Biochemist: An exposed tryptophan marks the site on our target, a bacterial protein containing a PadR transcription regulator N-terminal domain.

The target sequence is MIFTYMCKTCGCSFRSRDFGNIERFIEPCILLLLSKSSSHGYGLMEDLEKHCGEKVDIGDLYRTLRRMEKDDWVKSDWEKNIAGPDRRTYTITADGKNFLMSAASSLIRTDKLIHRFLEGYQKIKIIH

The starting minibinder is MKLSSSELKRYIEILRDEVDFAREMYAFYWYNPNEPNAKERYEAYKKAYEEVKAILEKAEKELQ

The predicted pose of the binder on its target:
Amino acid sequence: MIFTYMCKTCGCSFRSRDFGNIERFIEPCILLLLSKSSSHGYGLMEDLEKHCGEKVDIGDLYRTLRRMEKDDWVKSDWEKNIAGPDRRTYTITADGKNFLMSAASSLIRTDKLIHRFLEGYQKIKIIH
Amino acid sequence: MKLSSSELKRYIEILRDEVDFAREMYAFYWYNPNEPNAKERYEAYKKAYEEVKAILEKAEKELQ
């Protein structure tokens, strides 16, 4: 992955959306986490950072989850609580699992391409 | 300004989304008191929830 580097001579950097640092990666990560268990938004926020490296604002996360529910990738239910406000619990759907599998397949192909590229780059460095 | 029946239905859907959002947000700050400004944010989102819910109820009555 030539995803983040800084040119010491010019001080420039680059990122490529095609190499796995894109905003749409957060949705596959949410689905991956929900495939293991249902969760509240806060639990997802912590797990996204811990397991996927995605730091998200809680408000943005809730709006993303609502959008994913409208797309039928997740479903939610209000959990009744006697001692405090109700909370919304999110669960992956069959359609969400299908999208997750498609996303995983695409990522596997991209990972292979990245590895081939980096091996080739390393060979050029060795020759020079 | 007078909304058509279809425009009012769309407006009601938007209001429902905002009610749900405010409801999730005030619950979040209630359960996570260590978050920055949690009490203040809880109160703000609780107030927003109540205000938007009241507007939603009026809009739903007008659709009838």
């Amino acid at each position: 992955m030539i995803f983040t580097y800084m040119c010491k001579t010019c001080g420039c950097s680059f990122r490529s959306r095609d190499f796995g640092n894109i905003e749409r990666f957060i949705e596959p990560c949410i689905l991956l986490l929900l495939s293991k268990s249902s969760s509240h938004g806060y639990g997802l926020m912590e797990d996204l950072e811990k397991h996927c490296g995605e730091k998200v604002d809680i408000g943005d996360l809730y709006r993303t989850l609502r959008r994913m529910e409208k797309d039928d990738w997740v479903k939610s239910d209000w959990e009744k609580n006697i001692a405090g406000p109700d909370r919304r619990t999110y669960t992956i759907t069959a359609d969400g699992k299908n999208f997750l599998m498609s996303a995983a397949s695409s990522l596997i192909r991209t990972d292979k391409l990245i590895h081939r590229f980096l091996e080739g780059y390393q060979k050029i460095k060795i020759i020079h | 300004m007078k909304l058509s029946s279809s425009e009012l239905k769309r407006y009601i859907e938007i209001l429902r989304d905002e009610v749900d959002f405010a409801r999730e947000m005030y619950a979040f700050y209630w359960y996570n008191p260590n978050e920055p400004n949690a009490k203040e944010r809880y109160e703000a989102y609780k107030k927003a929830y109540e205000e938007v819910k009241a507007i939603l109820e009026k809009a739903e009555k007008e659709l009838q």

Structural biologist: The structures are computed, and every verdict on binding is a prediction from the modeled interface, with nothing measured. The binder lays its first helix across the target's helices, strands and a loop.

Biochemist: On that helix, Ala27 rests against the target's Pro85. What does Ala27Ser do?

Structural biologist: It gives a better predicted binder, which becomes the incumbent. Serine hydrogen-bonds to the backbone of target Asp86, probably securing that loop with little added bulk, although salt bridges from binder Asp17 and Glu18 disappear.

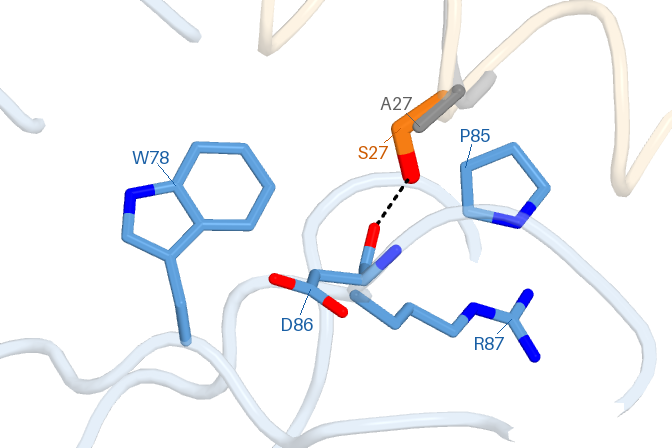
Ala27Ser, with the old side chain gray, the new one orange, and target Trp78, Pro85, Asp86 and Arg87 blue. Dashes in these pictures mark polar contacts in a single prediction; the text goes by what most predictions agree on, which may be fewer bonds.

Biochemist: What about Arg16Glu, at a first-helix position with no lasting target contact?

Structural biologist: The variant scores level with the incumbent, which stays. Glutamate finds no partner either, so the charge reversal seems to fall outside the interface.

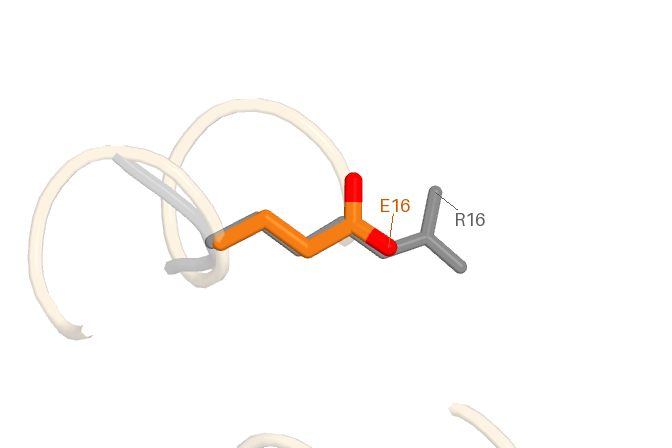
Arg16Glu, with no target residue near enough to draw.

Biochemist: Take Arg23Ile, Glu24Trp, Phe28Ile and Asn32Met together. On the target, Arg23 meets Trp78 and Asp86; Glu24 meets Tyr62, Arg88 and Tyr90; Phe28 meets Tyr42, Met45 and Ile58; and Asn32 meets Tyr42.

Structural biologist: That is a poorer predicted binder. Trp24 adds packing against target Ile58 and Leu61, but the salt bridges to Asp86 and Arg88 vanish. Their loss may outweigh the packing, though no single edit can be blamed.

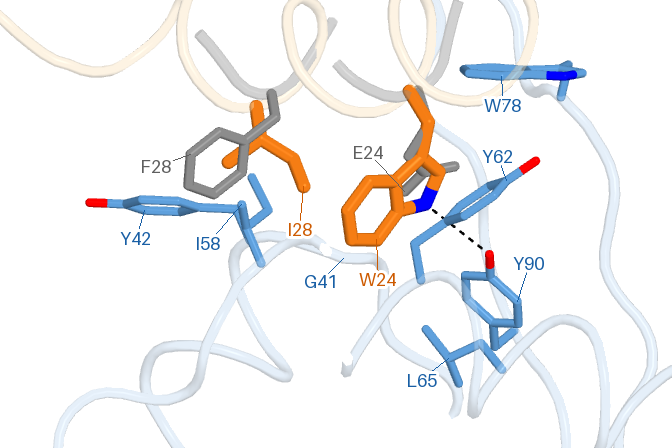
Glu24Trp and Phe28Ile among target Tyr42, Ile58, Tyr62, Trp78 and Tyr90.

Biochemist: Glu35, in the binder's loop, grazes target Tyr42 and Met45. How does Glu35Ile fare?

Structural biologist: About the same, so it isn't kept. Isoleucine makes no stable contact, apparently leaving its hydrophobic surface unused.

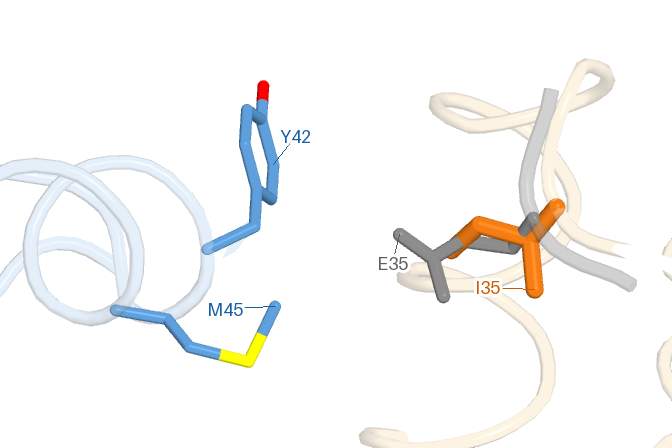
Glu35Ile near target Tyr42 and Met45.

Biochemist: The binder's own Tyr42, on its second helix, just brushes target Pro85. And Tyr42Phe?

Structural biologist: The prediction hardly moves, and tyrosine stays. Phenylalanine brushes the same proline, suggesting the hydroxyl contributes little.

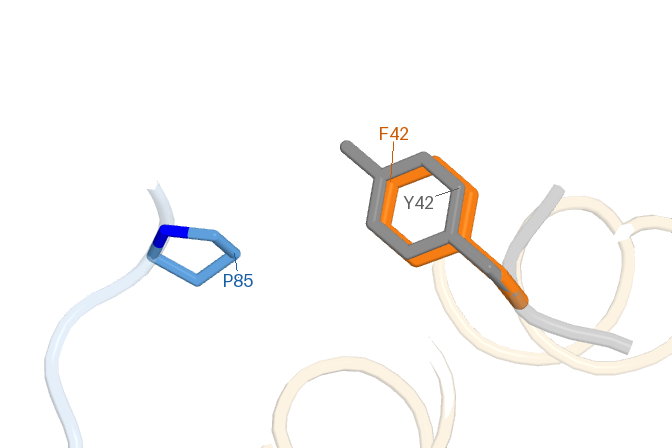
Binder edit Tyr42Phe beside target Pro85.

Biochemist: Arg23 lies against target Trp78 and pairs with Asp86. What happens with Arg23Val?

Structural biologist: It scores below the incumbent. Valine still touches the tryptophan but cannot form the salt bridge. That loss is a likely cause, although contacts also shift elsewhere along the helix.

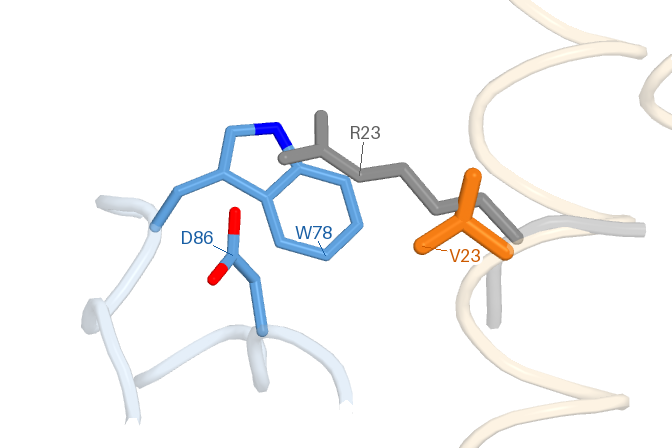
Arg23Val with target Trp78 and Asp86.

Biochemist: Consider Asp17Leu, Asp20Glu, Arg23Lys and Tyr31Gly. Asp17 skims target Tyr62, Asp20 engages Tyr62, Arg66 and Arg88, Arg23 holds Trp78 and Asp86, and Tyr31 contacts target Asn81, Pro85 and Arg87.

Structural biologist: This is a far poorer predicted binder. It cannot be placed reliably on the target, so there are no contacts to interpret. Glycine removes an aromatic ring and could weaken the helix, but its effect isn't isolated.

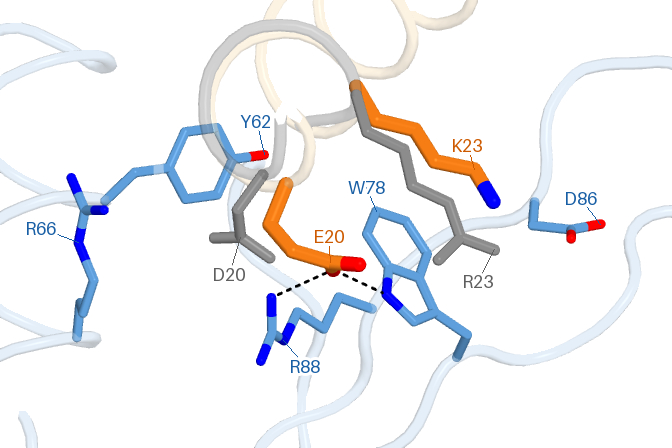
Asp20Glu and Arg23Lys with target Tyr62, Arg66, Trp78, Asp86 and Arg88.

Biochemist: Phe21 leans on target Tyr62 and hydrogen-bonds to it through the backbone. Does Phe21Tyr change anything?

Structural biologist: It roughly ties, leaving the incumbent in place. Both contacts persist, and the added hydroxyl gains no partner, so the ring presumably does the work.

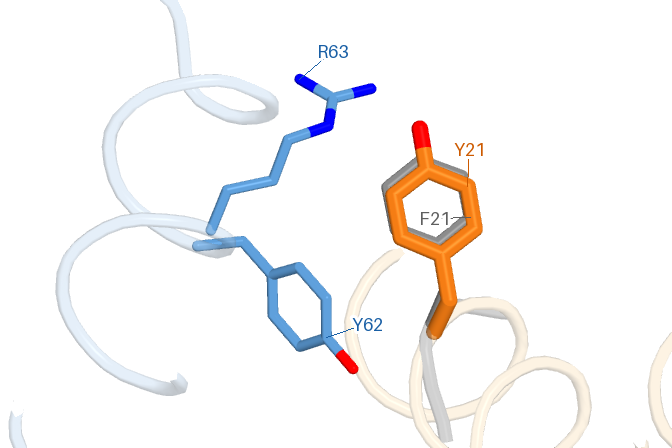
Phe21Tyr beside target Tyr62 and Arg63.

Biochemist: Glu24 touches target Tyr62, forms a salt bridge with Arg88 and hydrogen-bonds to Tyr90. What of Glu24Leu?

Structural biologist: It comes out even and isn't adopted. Leucine gives up both polar contacts and nestles against target Tyr62, Trp78 and Arg88. Hydrophobic packing plausibly makes up the difference.

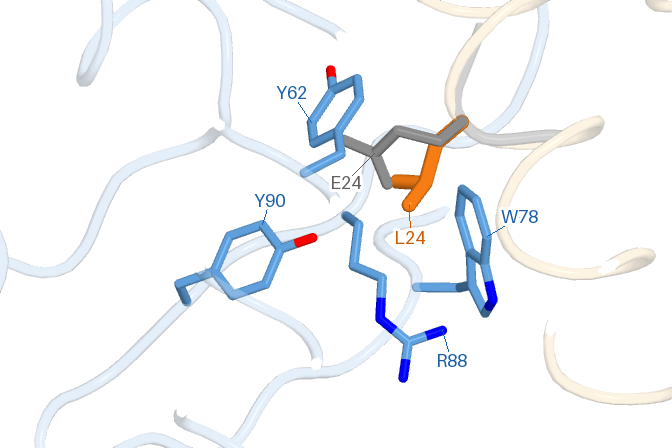
Glu24Leu among target Tyr62, Trp78, Arg88 and Tyr90.

Biochemist: And Glu24Asn, starting from those same glutamate contacts?

Structural biologist: This variant scores above the incumbent and replaces it. Asparagine touches target Tyr62 and hydrogen-bonds to Arg88 and Tyr90, while binder Asp17 regains salt bridges to target Arg66 and Lys70. The shorter amide may seat the helix better while still satisfying its polar neighbors.

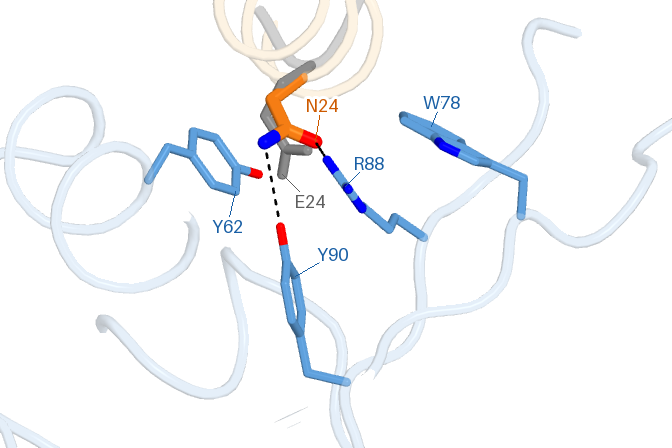
Glu24Asn among target Tyr62, Trp78, Arg88 and Tyr90.

Biochemist: Suppose that asparagine changes through Asn24Asp, alongside Lys39Ala, Tyr49Phe and Glu50Lys at second-helix positions that don't engage the target.

Structural biologist: The result is a poorer predicted binder. Aspartate forms a salt bridge with target Arg88 but loses the hydrogen bond to Tyr90, and the other three remain out of contact. The lost bond may matter, though the edits can't be separated.

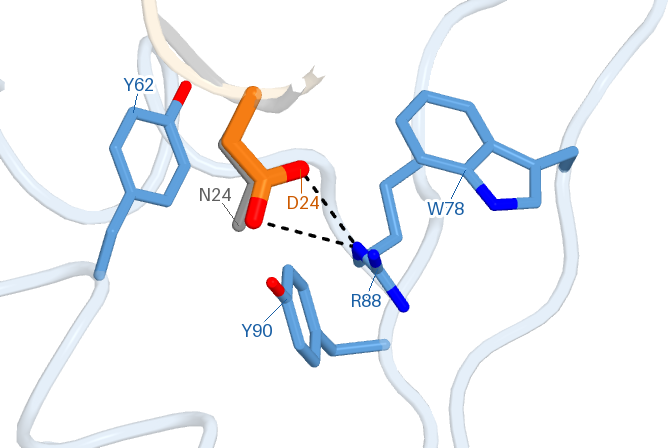
Asn24Asp among target Tyr62, Trp78, Arg88 and Tyr90.

Biochemist: How about Tyr26Ala, Ser27Ala, Glu35Arg and Tyr49Phe? Tyr26 covers target Pro85, Ser27 bonds to the backbone of target Asp86, Glu35 grazes target Tyr42, and Tyr49 has no regular partner.

Structural biologist: Together they score below the incumbent. Ala26 loses the proline, Ala27 only skims the loop, and Arg35 scarcely reaches target Met45. A looser hold on the loop is plausible, and agrees with the earlier gain from serine.

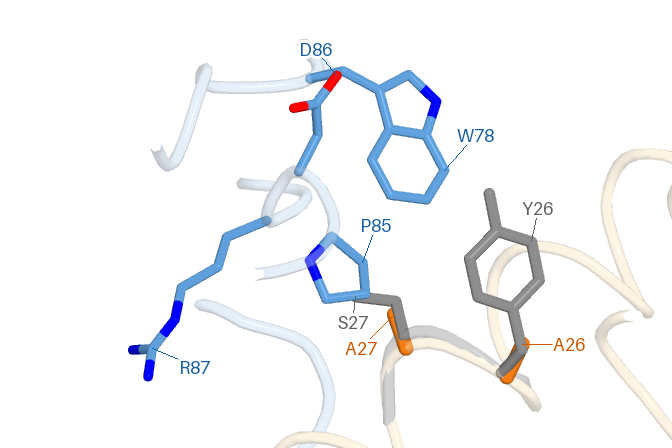
Ser27Ala and Tyr26Ala near target Trp78, Pro85, Asp86 and Arg87.

Biochemist: Glu50, on the second helix, has no persistent target contact. What does Glu50Leu give?

Structural biologist: No appreciable change, so glutamate remains. Leucine also stays clear of the target, which probably explains it.

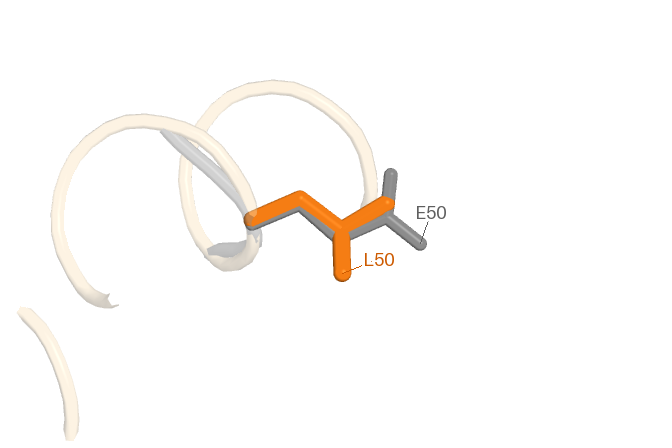
Glu50Leu, with no target residue close enough to show.

Biochemist: Asn24 has its hydrogen bonds to target Arg88 and Tyr90. How does Asn24Ile compare?

Structural biologist: It scores far below the incumbent. Isoleucine presses against target Tyr62, Trp78 and Arg88 without either bond, and binder Asp20 loses its salt bridge to target Arg66. Since leucine matches glutamate here, lost polarity may be only part of the cause; isoleucine's branching near the backbone could also fit badly.

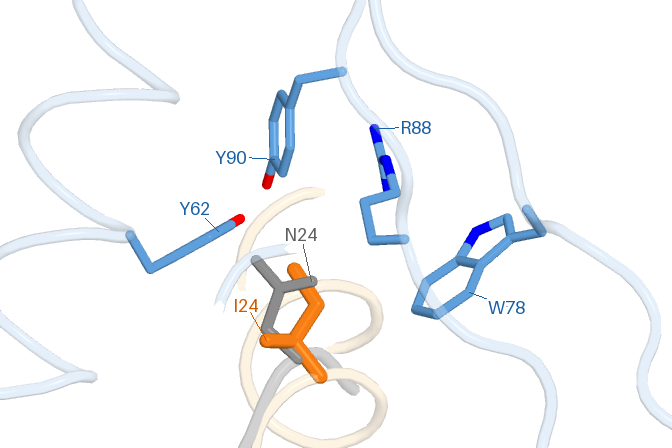
Asn24Ile among target Tyr62, Trp78, Arg88 and Tyr90.

Biochemist: Tyr31 lies against target Pro85 and Arg87, hydrogen-bonding to Asn81 and the Pro85 backbone. And Tyr31Trp?

Structural biologist: The two score alike, and tyrosine is retained. Tryptophan keeps the backbone bond and spreads onto target Ala83 and Gly84, perhaps offsetting the lost hydrogen bond to Asn81.

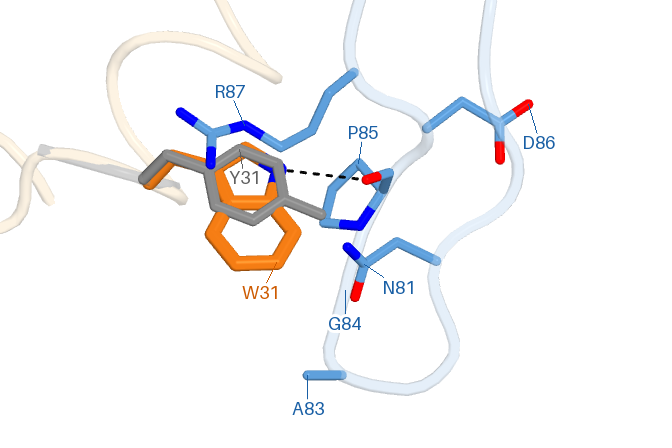
Tyr31Trp beside target Asn81, Ala83, Gly84, Pro85 and Arg87.

Biochemist: Asp17 now pairs with target Arg66 and Lys70. What follows from Asp17Tyr?

Structural biologist: A poorer predicted binder. Tyrosine rests on Arg66 but makes neither salt bridge, and binder Asn24 loses its bond to target Tyr90. This basic patch appears to prefer an acid at position 17.

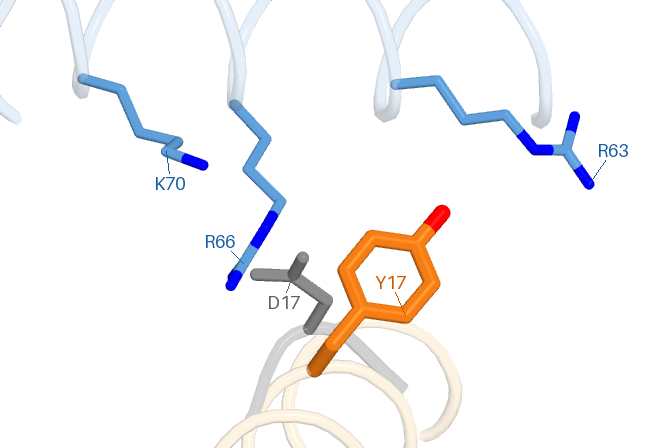
Asp17Tyr facing target Arg63, Arg66 and Lys70.

Biochemist: Then take Asp20Ile, Lys39Ala, Val52Tyr and Ile55Leu. Asp20 forms salt bridges with target Arg66 and Arg88, while the others sit on the second helix, off the interface.

Structural biologist: This is a better predicted binder, and all four edits carry forward. Ile20 packs against both arginines, possibly using their hydrocarbon stems. Binder Asn24 trades its hydrogen bond with Arg88 for packing, and Tyr31 reaches target Gly84. The second-helix edits still make no contact but might affect the fold, so the credit belongs to the set.

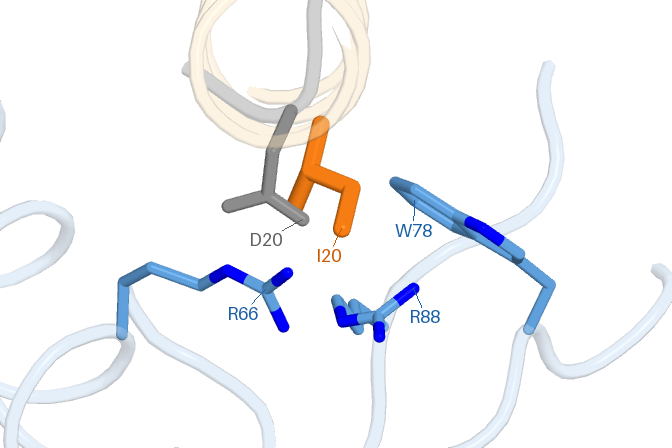
Asp20Ile with target Arg66, Trp78 and Arg88.

Biochemist: Which design is best overall?

Structural biologist: The one carrying Asp20Ile, Glu24Asn, Ala27Ser, Lys39Ala, Val52Tyr and Ile55Leu. It is a far better predicted binder than the start, with a confidently modeled interface.

Its sequence is MKLSSSELKRYIEILRDEVIFARNMYSFYWYNPNEPNAAERYEAYKKAYEEYKALLEKAEKELQ

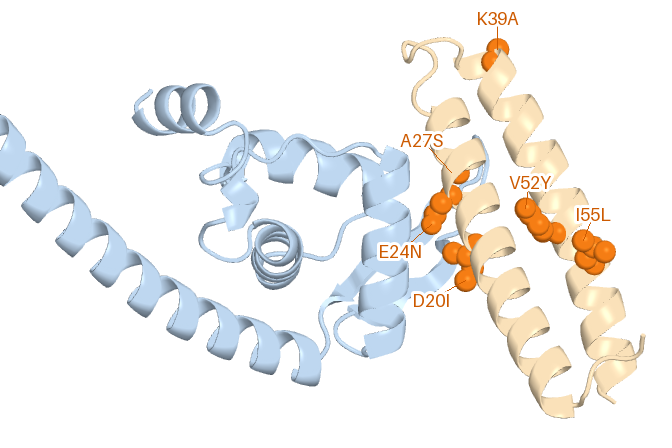
The whole final complex, with the target pale blue, the binder pale orange, and side chains that differ from the start as orange spheres.

Biochemist: So what does this target want from a binder?

Structural biologist: The predictions favor an interface carried by the first helix. Acids at binder positions 13, 17 and 18 face the target's Arg63, Arg66 and Lys70, while binder Arg23 spans target Trp78 and Asp86. Position 24 does best with asparagine bonding to target Tyr90, and 27 with serine bonding to the loop backbone. Hydrophobic residues at 21, 25 and 28 cover the target's helices, and aromatics at 26, 30 and 31 surround its Pro85. Isoleucine suits 20, at least with its accompanying edits.

They disfavor removing the charge at 17 or 23, placing isoleucine at 24, and combinations that strip away the loop contacts. Single edits at or beyond the edge of the interface make little predicted difference.